Side-chain swaps in a minibinder against Phage protein D

The target is Phage protein D from Rhodospirillaceae.

Target sequence: MIPAWRITADTVDVTAAIAAGLVSLKITDKPGLESDELELTVADPDGALALPRRGVRLSAAIGWRDGPMVYRSTYRVDEVRHRGPPDVVIVKARAADLTGGLRAHRDLSYDDTTLGAVLQAVAARHGLIPAIAPDLAALPIPHLDQATESDVNLISRLARQVDAIGTIKDGRLVFTPRGSGRTAAGATLPAIRVARAETVSHAFGIQDREGETTGVRAVWRDHDAAEDRAELAGAPGTVTTLRRLYPSQAEARAAARAALTDQARGQRDLRLRLALGRPEVIAGQPLAVSGFRSEIDGVQWVVETVQHELDASGGFRTRIEAVEQQPPAQGGGSGGAASLTETGVNWSGLSAA

Starting binder sequence: GKDYEILRRVLKQARDLLQLAKAMSGDPAYVDKIIRYMRRRAKEEGVDPELIEEFVAAFAEIAYEKLSMTEEEAERIMDLFS

Predicted complex (target, then binder):
Amino acid sequence: MIPAWRITADTVDVTAAIAAGLVSLKITDKPGLESDELELTVADPDGALALPRRGVRLSAAIGWRDGPMVYRSTYRVDEVRHRGPPDVVIVKARAADLTGGLRAHRDLSYDDTTLGAVLQAVAARHGLIPAIAPDLAALPIPHLDQATESDVNLISRLARQVDAIGTIKDGRLVFTPRGSGRTAAGATLPAIRVARAETVSHAFGIQDREGETTGVRAVWRDHDAAEDRAELAGAPGTVTTLRRLYPSQAEARAAARAALTDQARGQRDLRLRLALGRPEVIAGQPLAVSGFRSEIDGVQWVVETVQHELDASGGFRTRIEAVEQQPPAQGGGSGGAASLTETGVNWSGLSAA
Amino acid sequence: GKDYEILRRVLKQARDLLQLAKAMSGDPAYVDKIIRYMRRRAKEEGVDPELIEEFVAAFAEIAYEKLSMTEEEAERIMDLFS
Repeated sequence: MIPAWRITADTVDVTAAIAAGLVSLKITDKPGLESDELELTVADPDGALALPRRGVRLSAAIGWRDGPMVYRSTYRVDEVRHRGPPDVVIVKARAADLTGGLRAHRDLSYDDTTLGAVLQAVAARHGLIPAIAPDLAALPIPHLDQATESDVNLISRLARQVDAIGTIKDGRLVFTPRGSGRTAAGATLPAIRVARAETVSHAFGIQDREGETTGVRAVWRDHDAAEDRAELAGAPGTVTTLRRLYPSQAEARAAARAALTDQARGQRDLRLRLALGRPEVIAGQPLAVSGFRSEIDGVQWVVETVQHELDASGGFRTRIEAVEQQPPAQGGGSGGAASLTETGVNWSGLSAA
Repeated sequence: GKDYEILRRVLKQARDLLQLAKAMSGDPAYVDKIIRYMRRRAKEEGVDPELIEEFVAAFAEIAYEKLSMTEEEAERIMDLFS
């Protein structure tokens, strides 16, 4: 199979002009609010290769000659290097949707609003179209401070607090549940399948979940008392609260215990290096693997990071970093769970059962 | 002849460099760098120095004006040396 690629600089297809000196083309889809990247390395033995101006927009497509070309993204050049011997020009470009304004520190407060409204305000400030999962958008925010904090850091912090991924791609602020395998509109992404025989190498890991957590809390509506009440599994300390409002004490207790058991299992990750590049792989896809151990094959994986590399030898390789799929967001929507207060809830009433 | 085939190869690479200069930079100063490349390559391949200067002058006339060169323009340059 013969790799195929195309680079357009603004409106001009420059593929043929680059091909004679191509050393490597790397395209990386990154998790969260790190910009997707393109890196182009071109030989410059005669010193005649034009150094691109920063801000030039590169459009890239990759694939196989016998298959369709897959458009990856549009990138803006933000770094140019020259080094040698042998002399090369290295062009680094990041997805065009990340600007310096996103990194500027701000001091703002939000009161009596929703996560969706906060993210819409951020999107509007930067000329982005919001694409926010509806259950996440509905979460109430009684109070939120942004104190000497960039909008990028704010989005990242909010994403962490609700177990979501915030990204900026193609002029959109995308905010979806982490490891959901779904688009912002809730559609399931097509799954990919990788057999061990299709890989050059793999690495599987299990590690403690991010953050220190001693217990899991689930909230239920006590209709007789007309208030929300909580069930705690584990110890009261650093406690994670499930987002769903449960219809009964028994269901809340069961959910909290199940979540605590899942936390104790740890977080699983998988890295794959494919023997042949797969240009269609995108972040967020469900991933099914086979031919490894049962502890690996039995996991429902979600693609988090993808790197494609084409080089001078005519090779096309893809690296995949995946994490264990998380349960669907358990949001209470606008109906109650995220307005949780400790008002009227007695933590001593929690059951270890 | 031999000189013709060498100049054809050099012109092809020079046109590629010119396309990149227009698309990536827009700076006509790169025409000077491309001309130095053309002279060096043609000299290394043993082309008659007078032919090199005629060749480079023909290229420069088009390249400085618009930082691009069509296939028809390139063929007209090569016709001078056929």

Every structure and effect described here comes from comparing computed models of the complex, and none is measured.

Swapping binder Ala21 to Ser likely disfavors complex formation relative to the template, the best design so far and here the starting sequence. Either side chain, in helix 1, only grazes target Ala50, but the surroundings shift. Binder Leu20 trades target Ala17 for Leu49, binder Ala23 gains a backbone hydrogen bond to target Arg53, and binder Tyr30 lets go of target Ala50 and Leu51. The added hydroxyl may unsettle the nearby packing, and Ala21 stays.

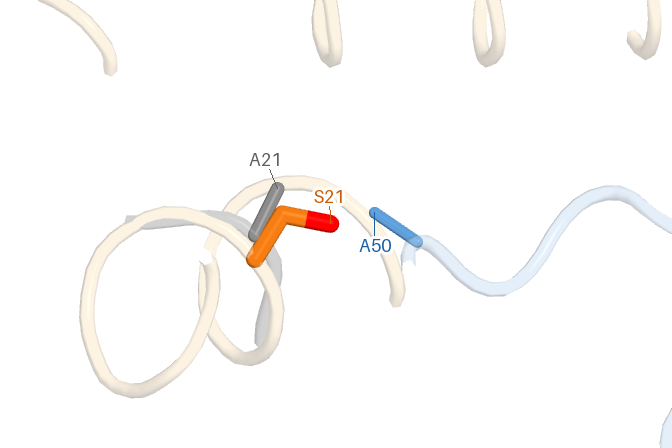
Binder Ala21 to Ser is shown beside target Ala50, with the old side chain in gray, the new one in orange and the target in blue. Only one of the repeated predictions is pictured each time, with dashes for its possible hydrogen bonds; the description keeps to bonds found in a majority of the models.

When binder Met24 is swapped to Asp, predicted binding worsens greatly. The methionine reaches from helix 1 to target Ala9, Pro52 and Leu58, while its backbone hydrogen-bonds to that of target Arg53. The mutant cannot be placed reliably on the target, probably because a short, charged side chain would have to shed water to enter this nonpolar pocket. The swap is discarded.

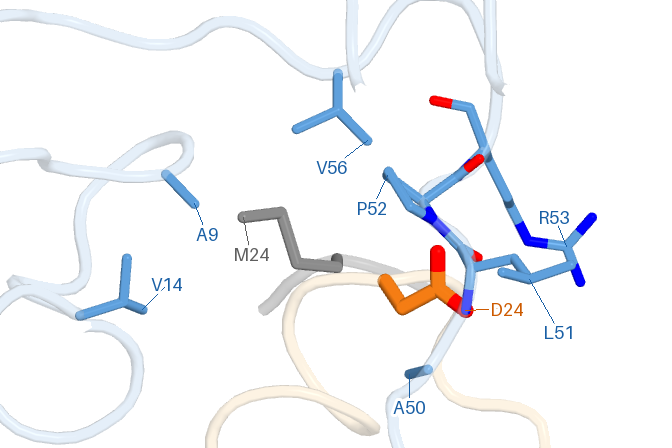
Binder Met24 to Asp is laid onto the template's pose among target Ala9, Val14, Ala50, Leu51, Pro52, Arg53 and Val56.

The mutant with Asp27 to Val and Tyr37 to Trp behaves in the model as a compromised binder. Binder position 27, in a loop, makes no lasting contact in either form. In helix 2, Tyr37 rests against target Asp46, and tryptophan keeps that contact, adds a hydrogen bond to it and reaches target Ala48. Binder Leu17, however, loses target Ala48 and Leu49. That loss may outweigh the local gain, although the two swaps cannot be judged separately. Neither is kept.

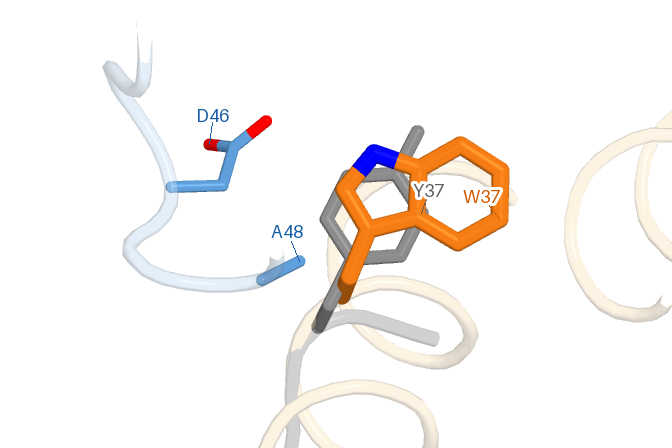
Binder Tyr37 to Trp is shown with target Asp46 and Ala48.

Following the swap of Leu17 to Ala, the binder is predicted to hold the target more weakly. The leucine, in helix 1, lies against Ala48 and Leu49 of a target loop, and without it the binder's position becomes uncertain. A methyl group is presumably too short to cover this nonpolar surface. The template retains Leu17.

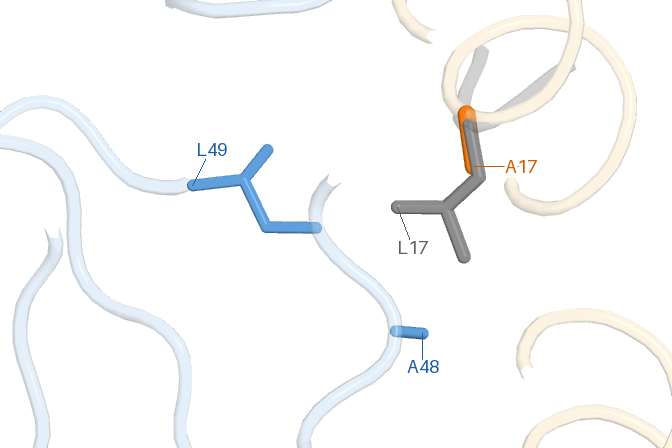
Binder Leu17 to Ala is shown with target Ala48 and Leu49.

Combining Tyr30 to Leu with Arg40 to Lys likely disfavors complex formation by a wide margin. Both sit in binder helix 2, where Tyr30 leans on target Ala50 and hydrogen-bonds to the backbone of target Leu51, and Arg40 lies against target Asp46 in a salt bridge. Leucine lacks the ring and hydroxyl, while lysine keeps the charge with less reach. The mutant yields no dependable arrangement from which to apportion the damage, and both swaps are dropped.

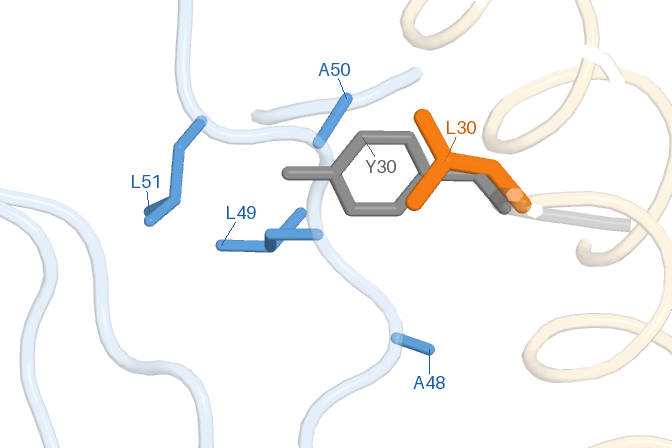
Binder Tyr30 to Leu is shown with target Ala48, Leu49, Ala50 and Leu51.

When binder Met24 is swapped to Phe, predicted binding improves greatly. Phenylalanine preserves the contacts with target Ala9 and Pro52 and the backbone hydrogen bond with target Arg53, and it packs against target Ala50 in place of Leu58. A flat, rigid ring plausibly fills this pocket better than the flexible methionine and gives up less freedom on entering it. This mutant becomes the template.

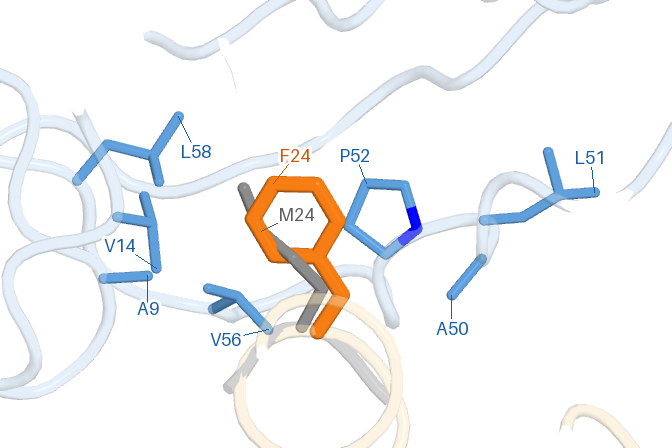
Binder Met24 to Phe is shown among target Ala9, Val14, Ala50, Leu51, Pro52, Val56 and Leu58.

The mutant with Asp16 to Asn and Ala23 to Tyr is modelled as an improved binder. Both swaps lie in helix 1. Position 16 loses its charge but still touches target Ala17. Binder Ala23 only brushes the target around Ala9, Val14 and Arg53, whereas tyrosine settles onto target Val12 and Val14. Covering these valines with a ring is a reasonable explanation, but the asparagine may contribute too. Both swaps enter the template, even though binder Gln19 gives up target Val12.

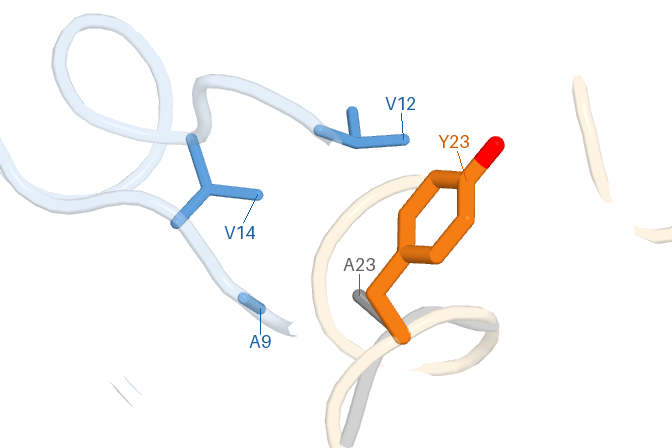
Binder Ala23 to Tyr is shown with target Ala9, Val12 and Val14.

Following Ser25 to Trp and Arg40 to Asn, the binder is expected to bind far more weakly. In the template, Ser25 of helix 1 makes a backbone hydrogen bond to target Arg53, and Arg40 pairs with target Asp46. The mutant has no well-defined position on the target. Tryptophan may be too bulky here, and neutral asparagine cannot form a salt bridge, so either could be responsible. The template is unchanged.

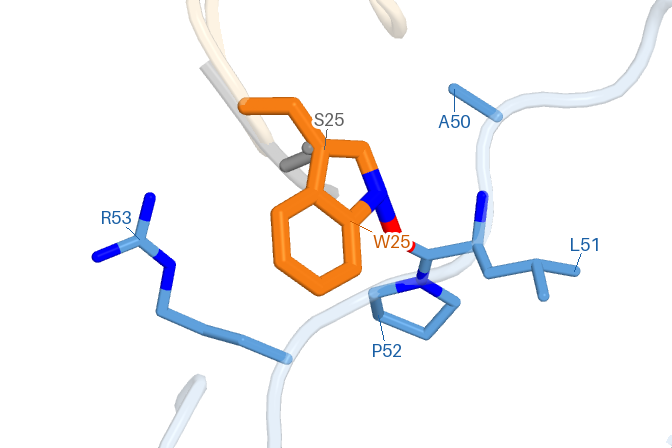
Binder Ser25 to Trp is shown with target Ala50, Leu51, Pro52 and Arg53.

Together, Gln13 to Arg and Arg40 to Pro likely disfavor complex formation strongly. Binder Gln13, in helix 1, skims target Ala20, and arginine adds only glancing contacts with target Ala17, Ala43 and Pro45. Proline at binder position 40 loses the salt bridge to target Asp46 and finds no other steady partner. Lacking a backbone amide hydrogen, it may also distort helix 2. It is the likelier cause, though it is not tested alone, and neither swap is retained.

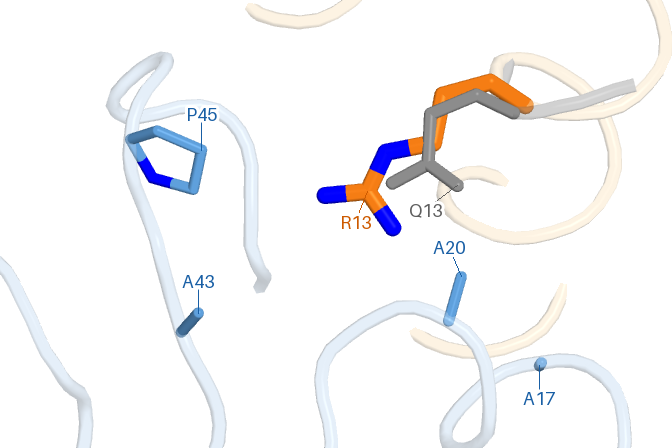
Binder Gln13 to Arg is shown with target Ala17, Ala20, Ala43 and Pro45.

When binder Tyr30 is swapped to Glu, predicted binding holds at about the template's level. Glutamate still packs against target Ala50, presumably through its methylene groups, but the hydrogen bond to the backbone of target Leu51 disappears. Neither that bond nor the aromatic ring therefore seems essential. With no clear gain, the template keeps Tyr30.

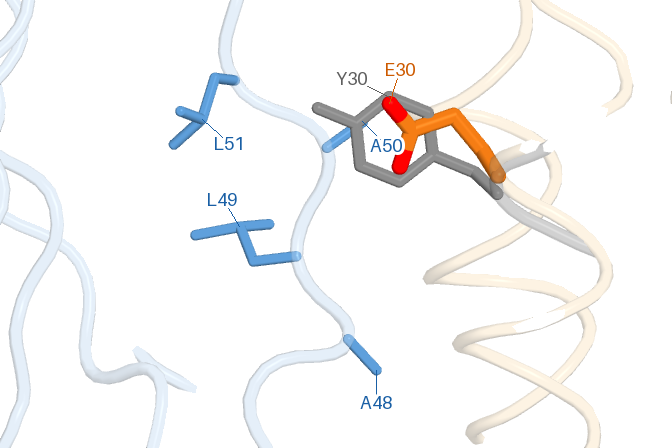
Binder Tyr30 to Glu is shown with target Ala48, Leu49, Ala50 and Leu51.

The mutant with Tyr30 to Val and Ile34 to Phe behaves in the model as a severely compromised binder. In the template's helix 2, Tyr30 engages target Ala50 and Leu51, while Ile34 just reaches target Ala48. No convincing complex emerges for the mutant. Since glutamate is tolerated at position 30, the missing hydroxyl is an unlikely explanation by itself. The short, branched valine may fit poorly, or phenylalanine may crowd the interface. Both are set aside.

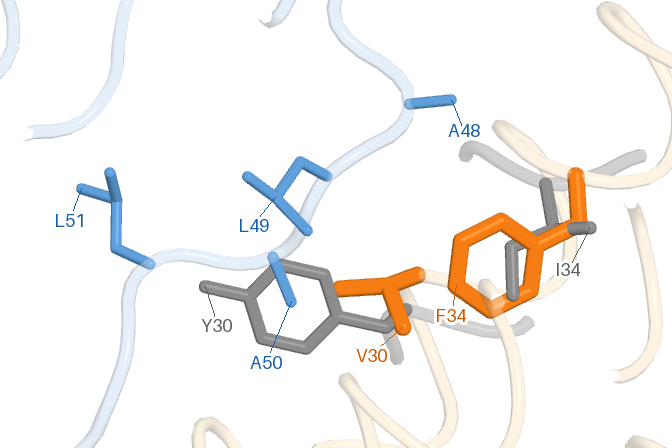
Binder Tyr30 to Val and Ile34 to Phe are shown with target Ala48, Leu49, Ala50 and Leu51.

Following Phe24 to Ala and Tyr30 to Trp, computed binding is much weaker. The template's contacts, from Phe24 to target Ala9, Ala50 and Pro52 and from Tyr30 to target Ala50 and Leu51, give way to an uncertain placement. Alanine would leave the nonpolar pocket largely empty, which fits the sensitivity of position 24, although the larger ring at position 30 could also interfere. Neither swap is carried forward.

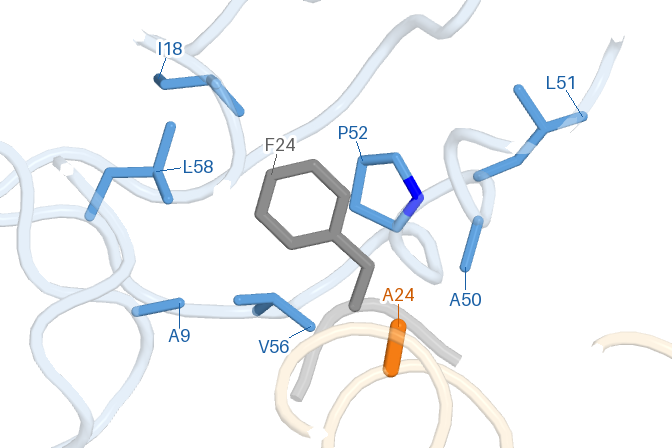
Binder Phe24 to Ala is shown among target Ala9, Ile18, Ala50, Leu51, Pro52, Val56 and Leu58.

Pairing Ala21 to Ile with Lys33 to Phe likely makes complex formation far less favorable. Binder Ala21 lightly touches target Ala50, and Lys33, in helix 2, rests on target Ala48. Both replacements are bulky and hydrophobic, and there may be no room for them against this target loop. The mutant's placement is too doubtful to confirm this, and the template stands.

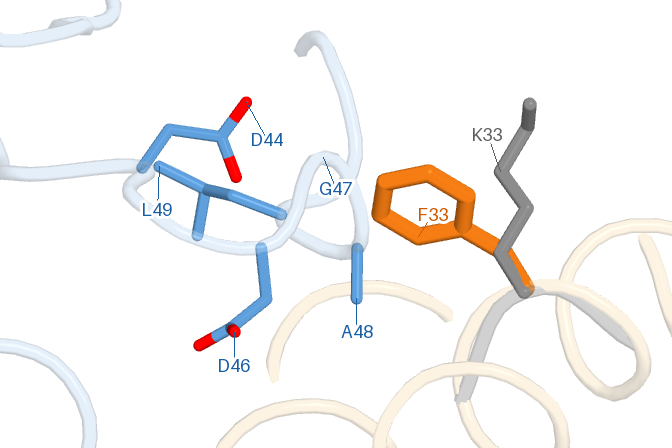
Binder Lys33 to Phe is laid onto the template's pose beside target Asp44, Asp46, Gly47, Ala48 and Leu49.

When binder Phe24 is swapped to Lys, predicted binding worsens sharply. Without the ring against target Ala9, Ala50 and Pro52, the binder finds no settled position. Lysine has a long aliphatic stem, but it ends in a charge. Taken with the aspartate mutant, this suggests that the pocket rejects charge of either sign. Phe24 stays.

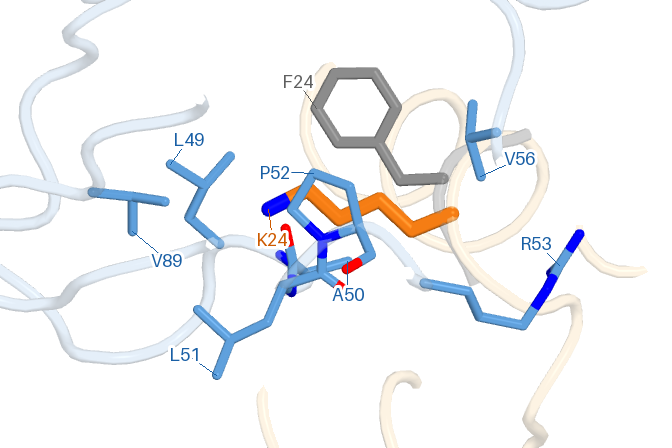
Binder Phe24 to Lys is laid onto the template's pose among target Leu49, Ala50, Leu51, Pro52, Arg53, Val56 and Val89.

The mutant with Leu20 to Val and Arg40 to Lys is predicted to be a poorer binder. Leu20, in helix 1, spans target Val14, Ala17 and Ile18. The shorter valine keeps Ala17 and picks up target Leu49, but loses Val14 and Ile18. Binder Phe24 also slips from target Ala50, and binder Lys33 from target Ala48. Lysine preserves the salt bridge to target Asp46, so the altered packing is the more probable cause, though the swaps are not separated. Neither is adopted.

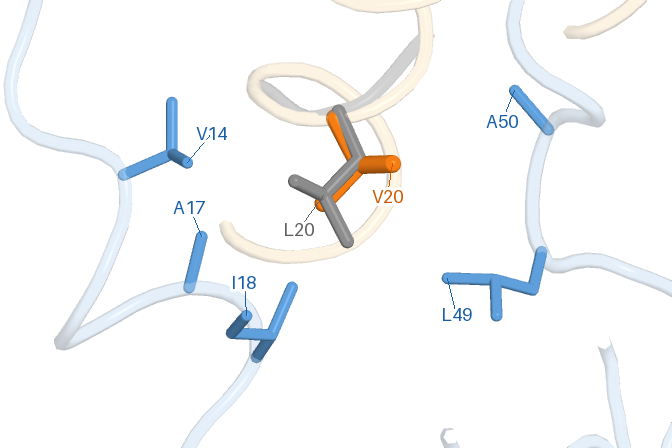
Binder Leu20 to Val is shown with target Val14, Ala17, Ile18, Leu49 and Ala50.

Following Gln19 to Phe, the binder is expected to bind the target more weakly. In the current template this helix 1 glutamine lies against target Val14 and Ala17. Phenylalanine leaves both for target Val12, which binder Tyr23 already covers, so it may trade useful contacts for a redundant one. Added packing of binder Arg40 against target Asp46 does not compensate, and Gln19 remains.

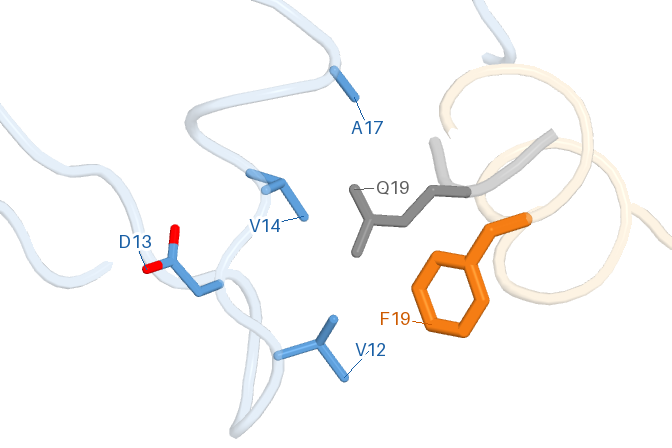
Binder Gln19 to Phe is shown with target Val12, Asp13, Val14 and Ala17.

The best design overall carries Asp16 to Asn, Ala23 to Tyr and Met24 to Phe. It is predicted to bind far better than the starting design, and its interface is modelled with confidence.

Final binder sequence: GKDYEILRRVLKQARNLLQLAKYFSGDPAYVDKIIRYMRRRAKEEGVDPELIEEFVAAFAEIAYEKLSMTEEEAERIMDLFS

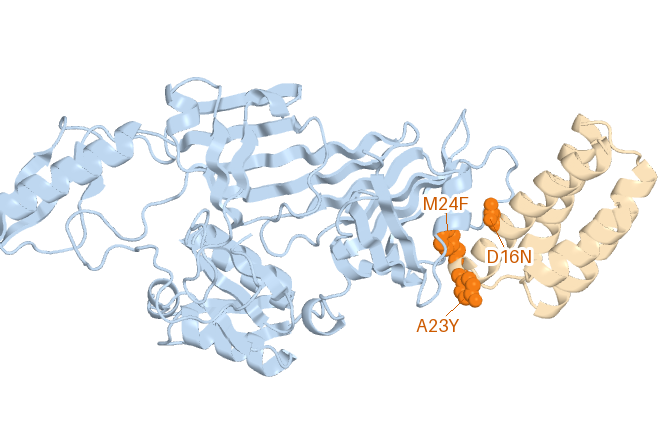
The whole final complex is shown with the target in pale blue, the binder in pale orange and the side chains that differ from the start as orange spheres.

The predictions favor a binder whose helix 1 presents a closely fitted hydrophobic face. Binder position 24 has the clearest effect, with phenylalanine the best residue tried against target Ala9, Ala50 and Pro52, while positions 24 and 25 make backbone hydrogen bonds to target Arg53. Leucine suits position 17, against target Ala48 and Leu49, and position 20, against target Val14, Ala17 and Ile18. Binder Tyr23, over target Val12 and Val14, is favored in combination with Asn16, and glutamine is preferred to phenylalanine at position 19.

On helix 2, the favored design follows the target loop from Asp46 to Leu51. Binder Arg40 supplies a positive charge for target Asp46, with binder Tyr37 packed against the same residue and Lys33 against target Ala48. Position 30 accepts tyrosine or glutamate, both of which reach target Ala50.

The predictions argue against a charge at binder position 24, alanine at 17 and serine at 21. Less directly, because the evidence comes from paired swaps, they discourage shrinking positions 20 or 24, adding bulk at 21, 25, 33, 34 or 37, placing leucine, valine or tryptophan at 30, and removing the charge at 40. A new contact is best judged by what happens to its neighbors, since several mutants gain one and still fare worse.